The surface this binder covers, on an archaeal thioesterase domain-containing protein, is the edge of a beta strand and an aromatic patch beside it. The binder, an 88-residue minibinder, pairs its fourth strand with that edge and lays its second helix over the patch. All structures and changes in binding here are predictions, with nothing measured.

Target: MLEELPPLRETMTVQLTRRVDFPMLDLAGIAFYPRIFDLAHRFFEESWEVMCGVDYPHILTEMNIGFPIVSIKSNFHAPLKYGDIVTATIWISKIGGKSCTWQYEFHNQNEQLLWTSEQITVCVDMVNMESIVIPEILRKGLEECNNER

Starting binder: SDLLEELREVFREAEREGEAVRLIRYGDFSIRVELEKTEEGGYDVELHIENEHLKVELKFPAPAESAFLNVVGHLAYVFRLDAAYFGQ

Here is the predicted structure of the unmutated complex.
């Protein structure tokens, strides 16, 4: 019988999709690694509106709050190719007072796992560049995506 | 810089000895490269890149020296730029 009922979970993941619309780097084969971090950054920015209802440009420029990355762990499972449709699954695995741990999984159109990453951000007041506690307005959204996967 | 020469040297050591570890400085980054030859004839690579503000740990396979050099060179370059983009 169905154990997975519709969405009464207290936590959620963000799923975002992009077509890879640039060639995978050089002619020596697949040097996709540099581009995957650029792609991840774009998904990171987009996830803020989904998670918190506020897009990252507003957080950064109007609220003067940033979330610089201080730690990255990544595993490269398969190459990303030009024309792939990448689906990113993004969630929070730990939320501290000032820090937040992000989890990323990229799959291609064939549901093949391409890349995984764990990245830790620290909340910073962009005016004085000091770490600060994550404001409640942002924390609420991040906590709804907080799960251990 | 001597990054390319350092990378070639650690790879040659791994070819001879089956494994190698090297600490390399590149700009304000410290780069630790760990290589281990696999049963299939390629290498498992673990790369630790860090400075005062950022720590990065990457694990990837490299079937040959050219793949290893290409990946490490691009990643070292990219992380300086990506850290700036993420760190705003």

Each step edits the working design, the best so far, and edits carry forward only where stated.

Q: Binder strand residue L54 rests on target V70, while helix residue F86 has no steady partner. What does L54F+F86V do?

A: The predicted effect is negative. The binder can no longer be placed with confidence; the larger ring at 54 may fit poorly, but either edit could be responsible.

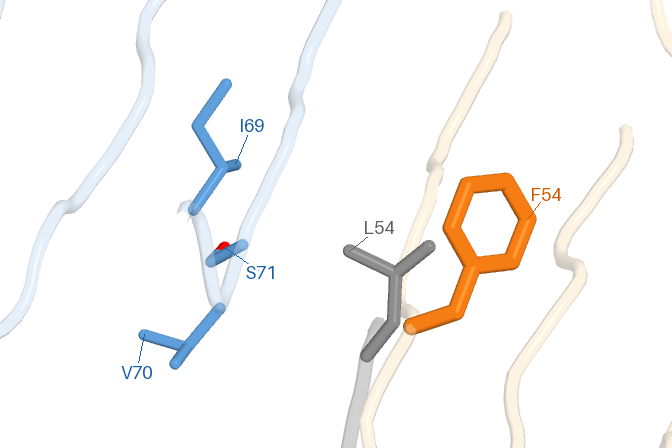
L54F overlaid on the earlier pose near target I69, V70 and S71, with the old side chain gray, the new orange and the target blue. Only one of the repeated predictions is pictured each time, with dashes for its possible hydrogen bonds; the text follows the consensus of the predictions, so the two can differ.

Q: What about V56M+H74Q, where the strand's valine touches target I72 and the helix's histidine touches target P34?

A: Predicted binding is stronger, and both edits are kept. Methionine still meets I72, while glutamine reaches target F32 as well as P34. Flexible side chains may follow this surface better, though neither edit is isolated.

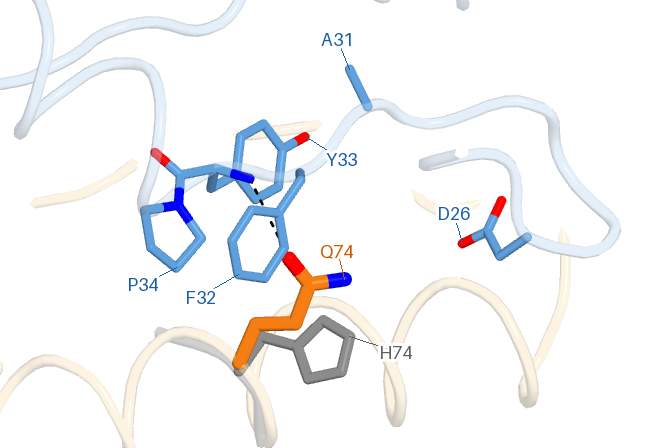
H74Q beside target F32, Y33 and P34.

Q: Binder E57 pairs its backbone with target I72 and S74, and binder F86 now touches target I69. How does E57N+F86V fare?

A: It underperforms in silico. The pairing survives, but valine loses I69, probably through shorter reach, and binder N70 loses a hydrogen bond to target D26.

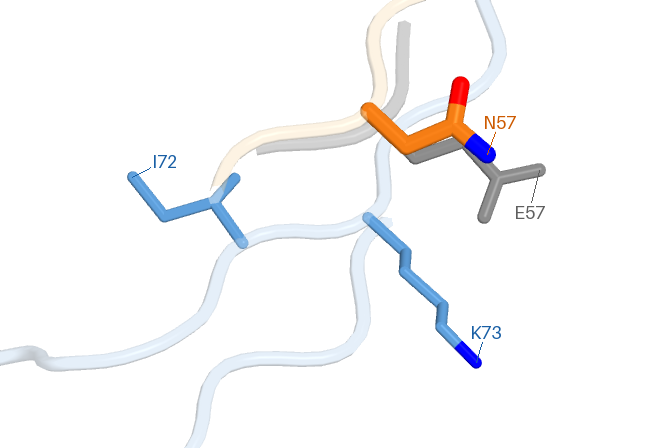
E57N beside target I72 and K73.

Q: Binder L54 now lies against target I69, V70 and I72, and helix residue N70 bonds to target D26. What follows from L54S+N70H?

A: The modelled interaction gets weaker. No reliable placement emerges, plausibly because serine gives up hydrophobic packing, histidine disturbs the hydrogen bond, or both.

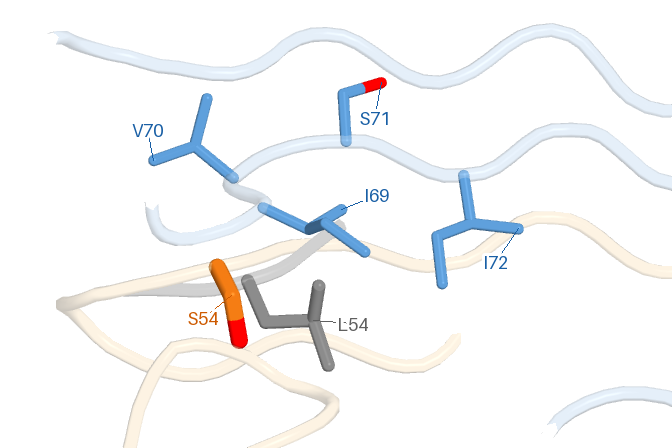
L54S beside target I69, V70 and I72.

Q: On the binder strand, F60 sits against target Y33 and F76. What happens with F60K?

A: Predicted binding is far weaker. The binder's position becomes uncertain, suggesting that this aromatic pair makes a poor home for a charge.

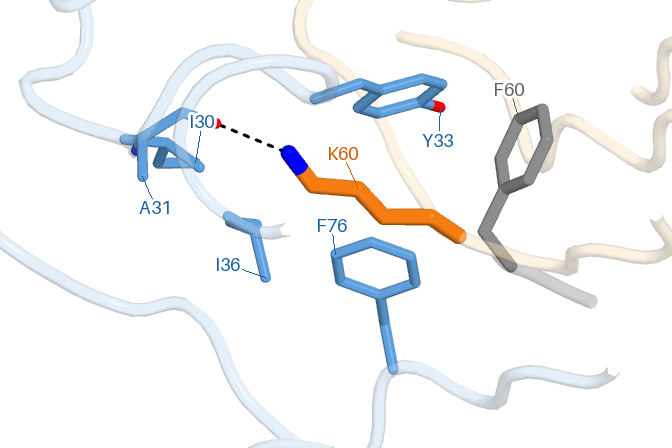
F60K beside target Y33 and F76.

Q: Binder K55 makes backbone bonds to target V70 and I72, and helix residue Y85 grazes target H41. Does K55E+Y85E matter?

A: Predicted binding is essentially unchanged. The backbone bonds persist despite the reversed charge, and the lost brush with H41 apparently counts for little.

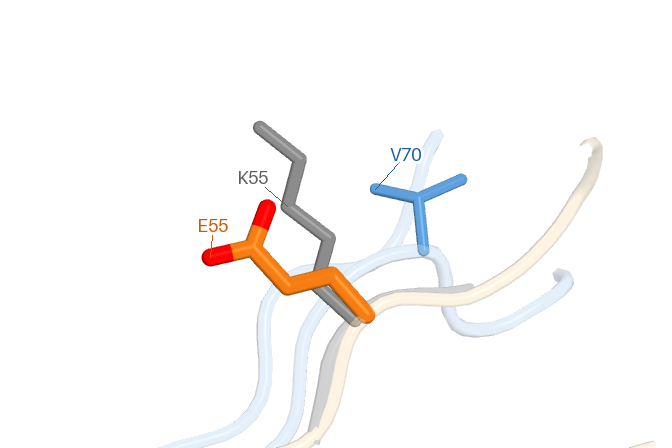
K55E beside target V70.

Q: And K55D+Y85N, starting from those same contacts?

A: This pair is predicted to bind worse. Its contacts match the previous variant's and do not explain the difference, though aspartate is generally a poor strand former.

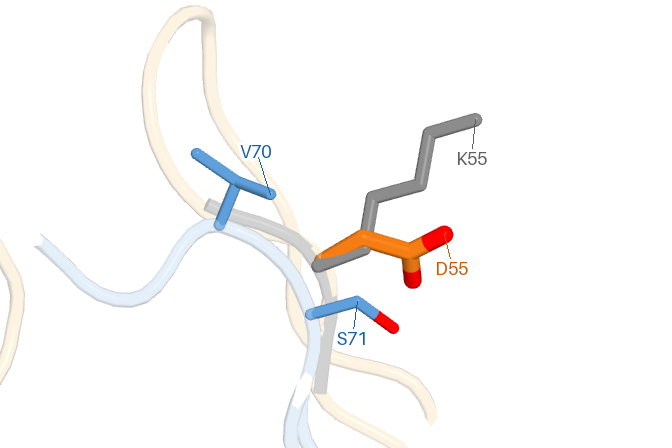
K55D beside target V70 and S71.

Q: Binder loop residue E39 has no lasting target contact, while K59 pairs its backbone with target S74 and F76. What comes of E39D+K59S?

A: The predicted effect is about neutral. Position 39 stays uninvolved, and serine keeps the pairing and adds a hydrogen bond to target N75, perhaps merely replacing one with water.

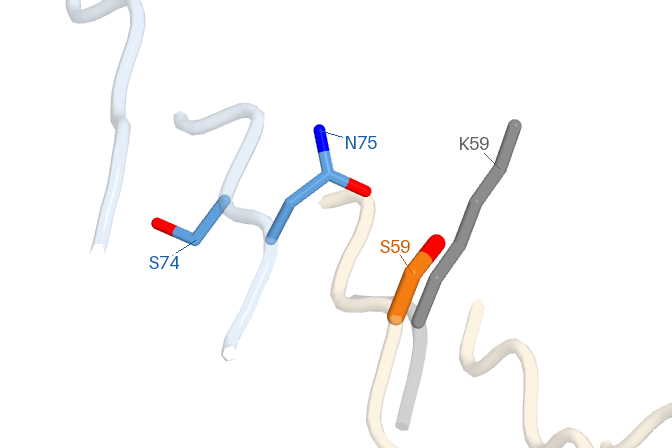
K59S beside target S74 and N75.

Q: With binder K55 paired to target V70 and I72, and strand residue L58 skimming target F37 and S74, what would you expect of K55P+L58N?

A: The variant underperforms in silico. It has no dependable bound arrangement, and proline is a likely cause because it lacks the backbone NH used in strand pairing.

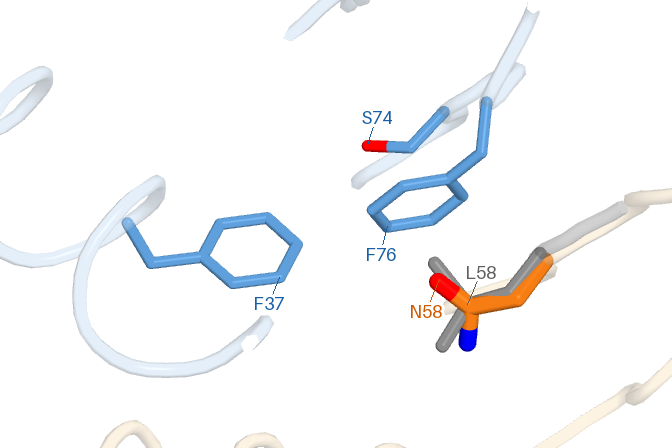
L58N overlaid on the earlier pose near target F37, S74 and F76.

Q: How about L58N+L81Q, changing that same lightly touching leucine and a helix leucine with no regular target contact?

A: The modelled interaction gets stronger, and this becomes the working design. Asparagine hydrogen-bonds to target S74, including its backbone, and glutamine brushes target H41 and I69. The binder shifts: its K55 meets target S71, and its P61 and S66 bond to target Y33 and D26, respectively, while its L54 leaves I69 and its K59 unpairs. The new polar contacts may outweigh those losses, which also casts more suspicion on the earlier proline.

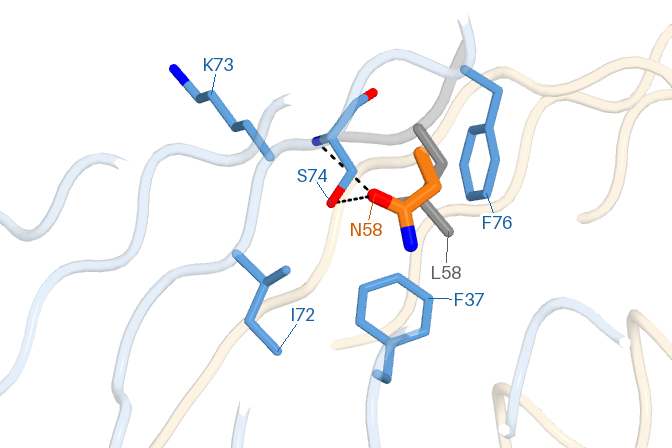
L58N beside target F37, S74 and F76.

Q: Binder M56 now touches target F37 and I72. What does M56Y bring?

A: Predicted binding is weaker. Tyrosine keeps both partners, but binder K55 loses target S71, so the rigid ring may nudge the strand.

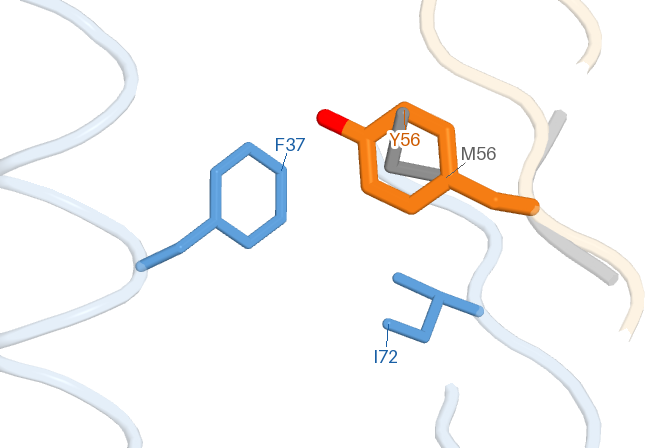
M56Y beside target F37 and I72.

Q: Binder Q81 only just reaches target H41 and I69. What is the effect of Q81E?

A: It is predicted to be negative. Those faint contacts remain, but binder K55, P63 and S66 lose their packing against target S71, A28 and D26, respectively. The added charge may unsettle the wider fit.

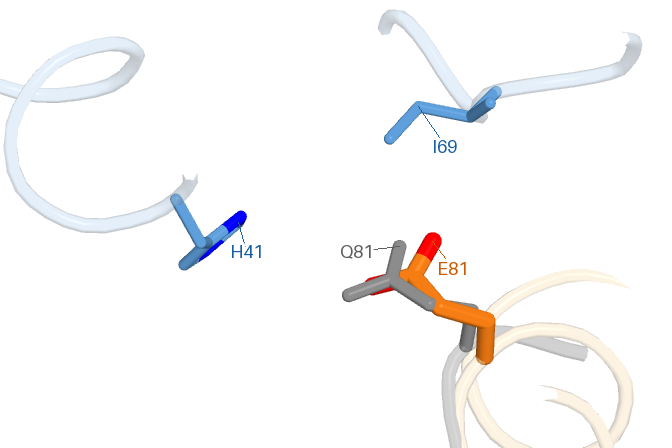
Q81E beside target H41 and I69.

Q: Helix residue V71 starts out against target Y33 but by now has no consistent contact. Where does V71A lead?

A: It outperforms the working design in silico and is carried forward. Alanine settles on Y33 as the binder shifts, probably because a smaller side chain lets the helix sit closer. Binder L54 regains target I69 and I72, and binder K59 pairs again with target S74, while binder K55, P61 and P63 give up contacts with target S71, Y33 and A28.

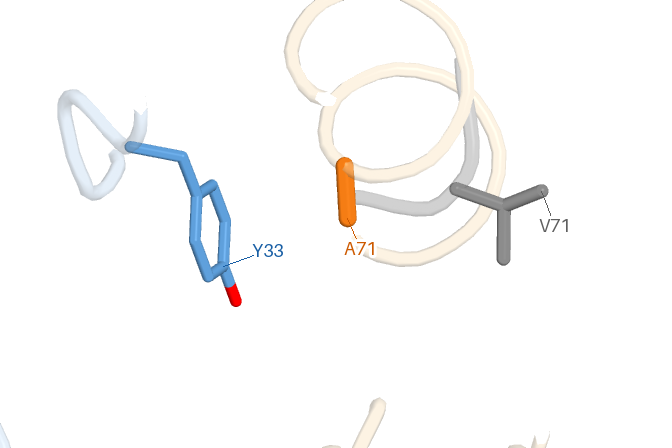
V71A near target Y33, with the old binder overlaid on the new pose.

Q: Farther along the helix, D82 grazes target I72, and Y85 now lies on target P68 and M126. What does D82Y+Y85Q do?

A: The design is predicted to bind better, and both edits stay. The new tyrosine packs against target F37, I69 and I72, while glutamine keeps P68 and bonds to the backbone of I69. A ring plausibly suits this hydrophobic patch better than an acid, but the credit cannot be divided.

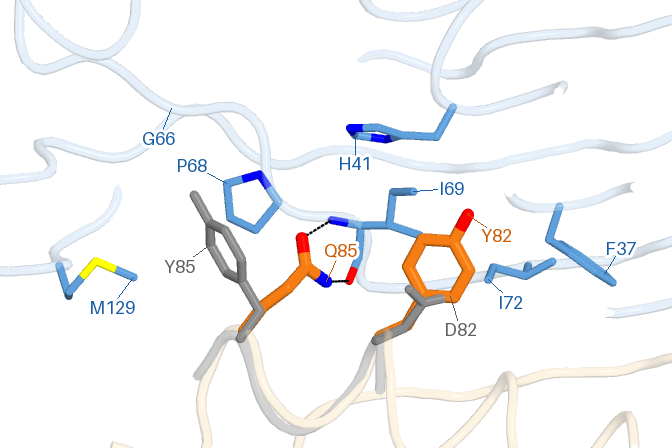
D82Y and Y85Q among target F37, P68, I69 and I72.

Q: Binder F60 still rests on target Y33 and F76. How does F60L compare?

A: The modelled interaction stays about level. Leucine touches the same rings; set beside the lysine result, this suggests that hydrophobicity matters more here than aromaticity.

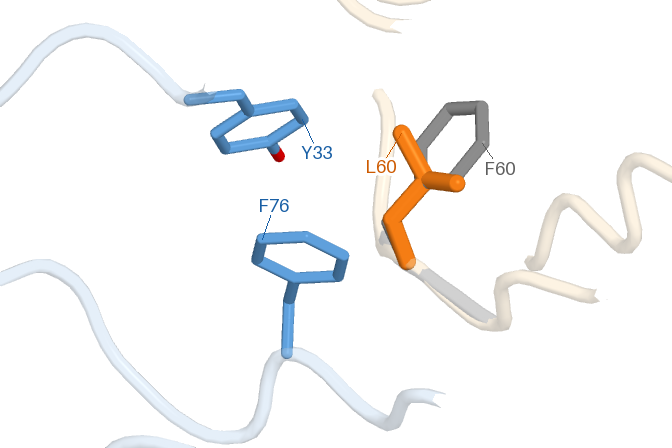
F60L beside target Y33 and F76.

Q: Binder K59 pairs with target S74 and F76 and touches N75. Binder Q74 lies on target Y33 and P34 and bonds to the Y33 backbone. What of K59S+Q74W?

A: The predicted effect is strongly negative. No convincing bound position is found. Since K59S appears tolerated in an earlier design, the likelier cause is tryptophan, whose bulk may not fit where glutamine bonds.

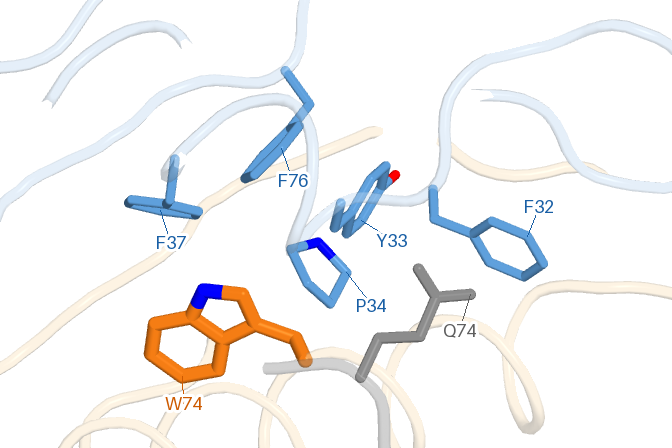
Q74W overlaid on the earlier pose near target Y33, P34 and F37.

Q: Take K59T+F60K, with binder K59 along target S74 to F76 and binder F60 on target Y33 and F76. What happens?

A: It is predicted to bind far worse. The complex cannot be modelled confidently, echoing F60K alone, so the new lysine is probably the main problem.

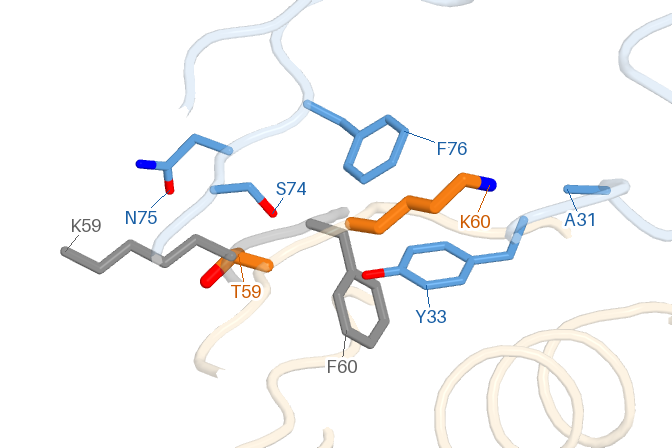
K59T and F60K beside target Y33, S74, N75 and F76.

Q: Binder E57 pairs with target I72 and S74 and touches K73, while helix residue L75 meets target Y33, F37 and F76. How does E57D+L75I turn out?

A: The modelled interaction gets weaker. Aspartate keeps its contacts, but isoleucine retains only Y33, although binder M56 picks up F37. Lost aromatic packing may be the cost, as may placing aspartate in a strand.

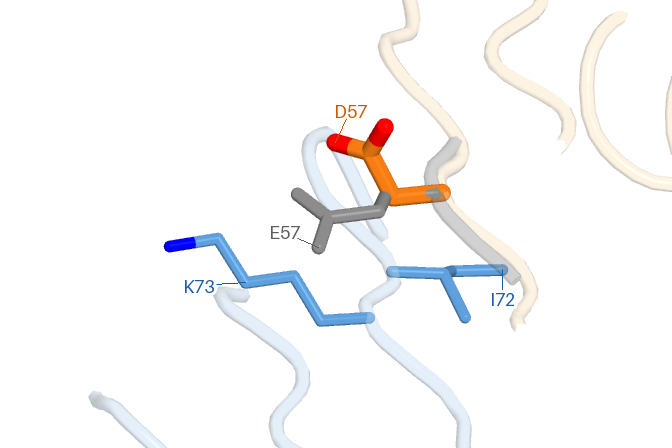
E57D beside target I72 and K73.

The best design overall carries V56M+L58N+V71A+H74Q+L81Q+D82Y+Y85Q. It is predicted to bind far better than the start, with a confidently modelled interface.

Final binder: SDLLEELREVFREAEREGEAVRLIRYGDFSIRVELEKTEEGGYDVELHIENEHLKMENKFPAPAESAFLNAVGQLAYVFRQYAAQFGQ

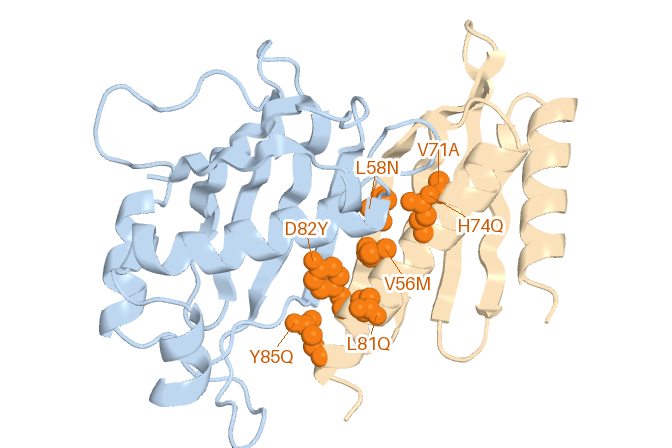
The final complex, with the target pale blue, the binder pale orange and side chains that differ from the start as orange spheres.

So what does this target want? The predictions favor a binder strand whose positions 55, 57 and 59 pair through their backbones with target V70, I72, S74 and F76. Between them they favor leucine at 54 and flexible methionine at 56 near target I72, with asparagine accepted at 58, where it ends up against F76. Binder position 60 calls for a hydrophobic side chain, phenylalanine or leucine, against target Y33 and F76.

On the binder helix, they favor a small residue at 71, leucine at 75 and tyrosine at 82 over the aromatic patch, with glutamines at 74 and 85 bonding to the target backbone and neutral glutamine over glutamate at 81. Binder Y77, V78 and F86 complete the packing. The clearest things to avoid are lysine at 60 and tyrosine at 56. Paired edits argue less firmly against proline or aspartate in the pairing strand, serine or phenylalanine at 54, tryptophan at 74, isoleucine at 75 and valine at 86.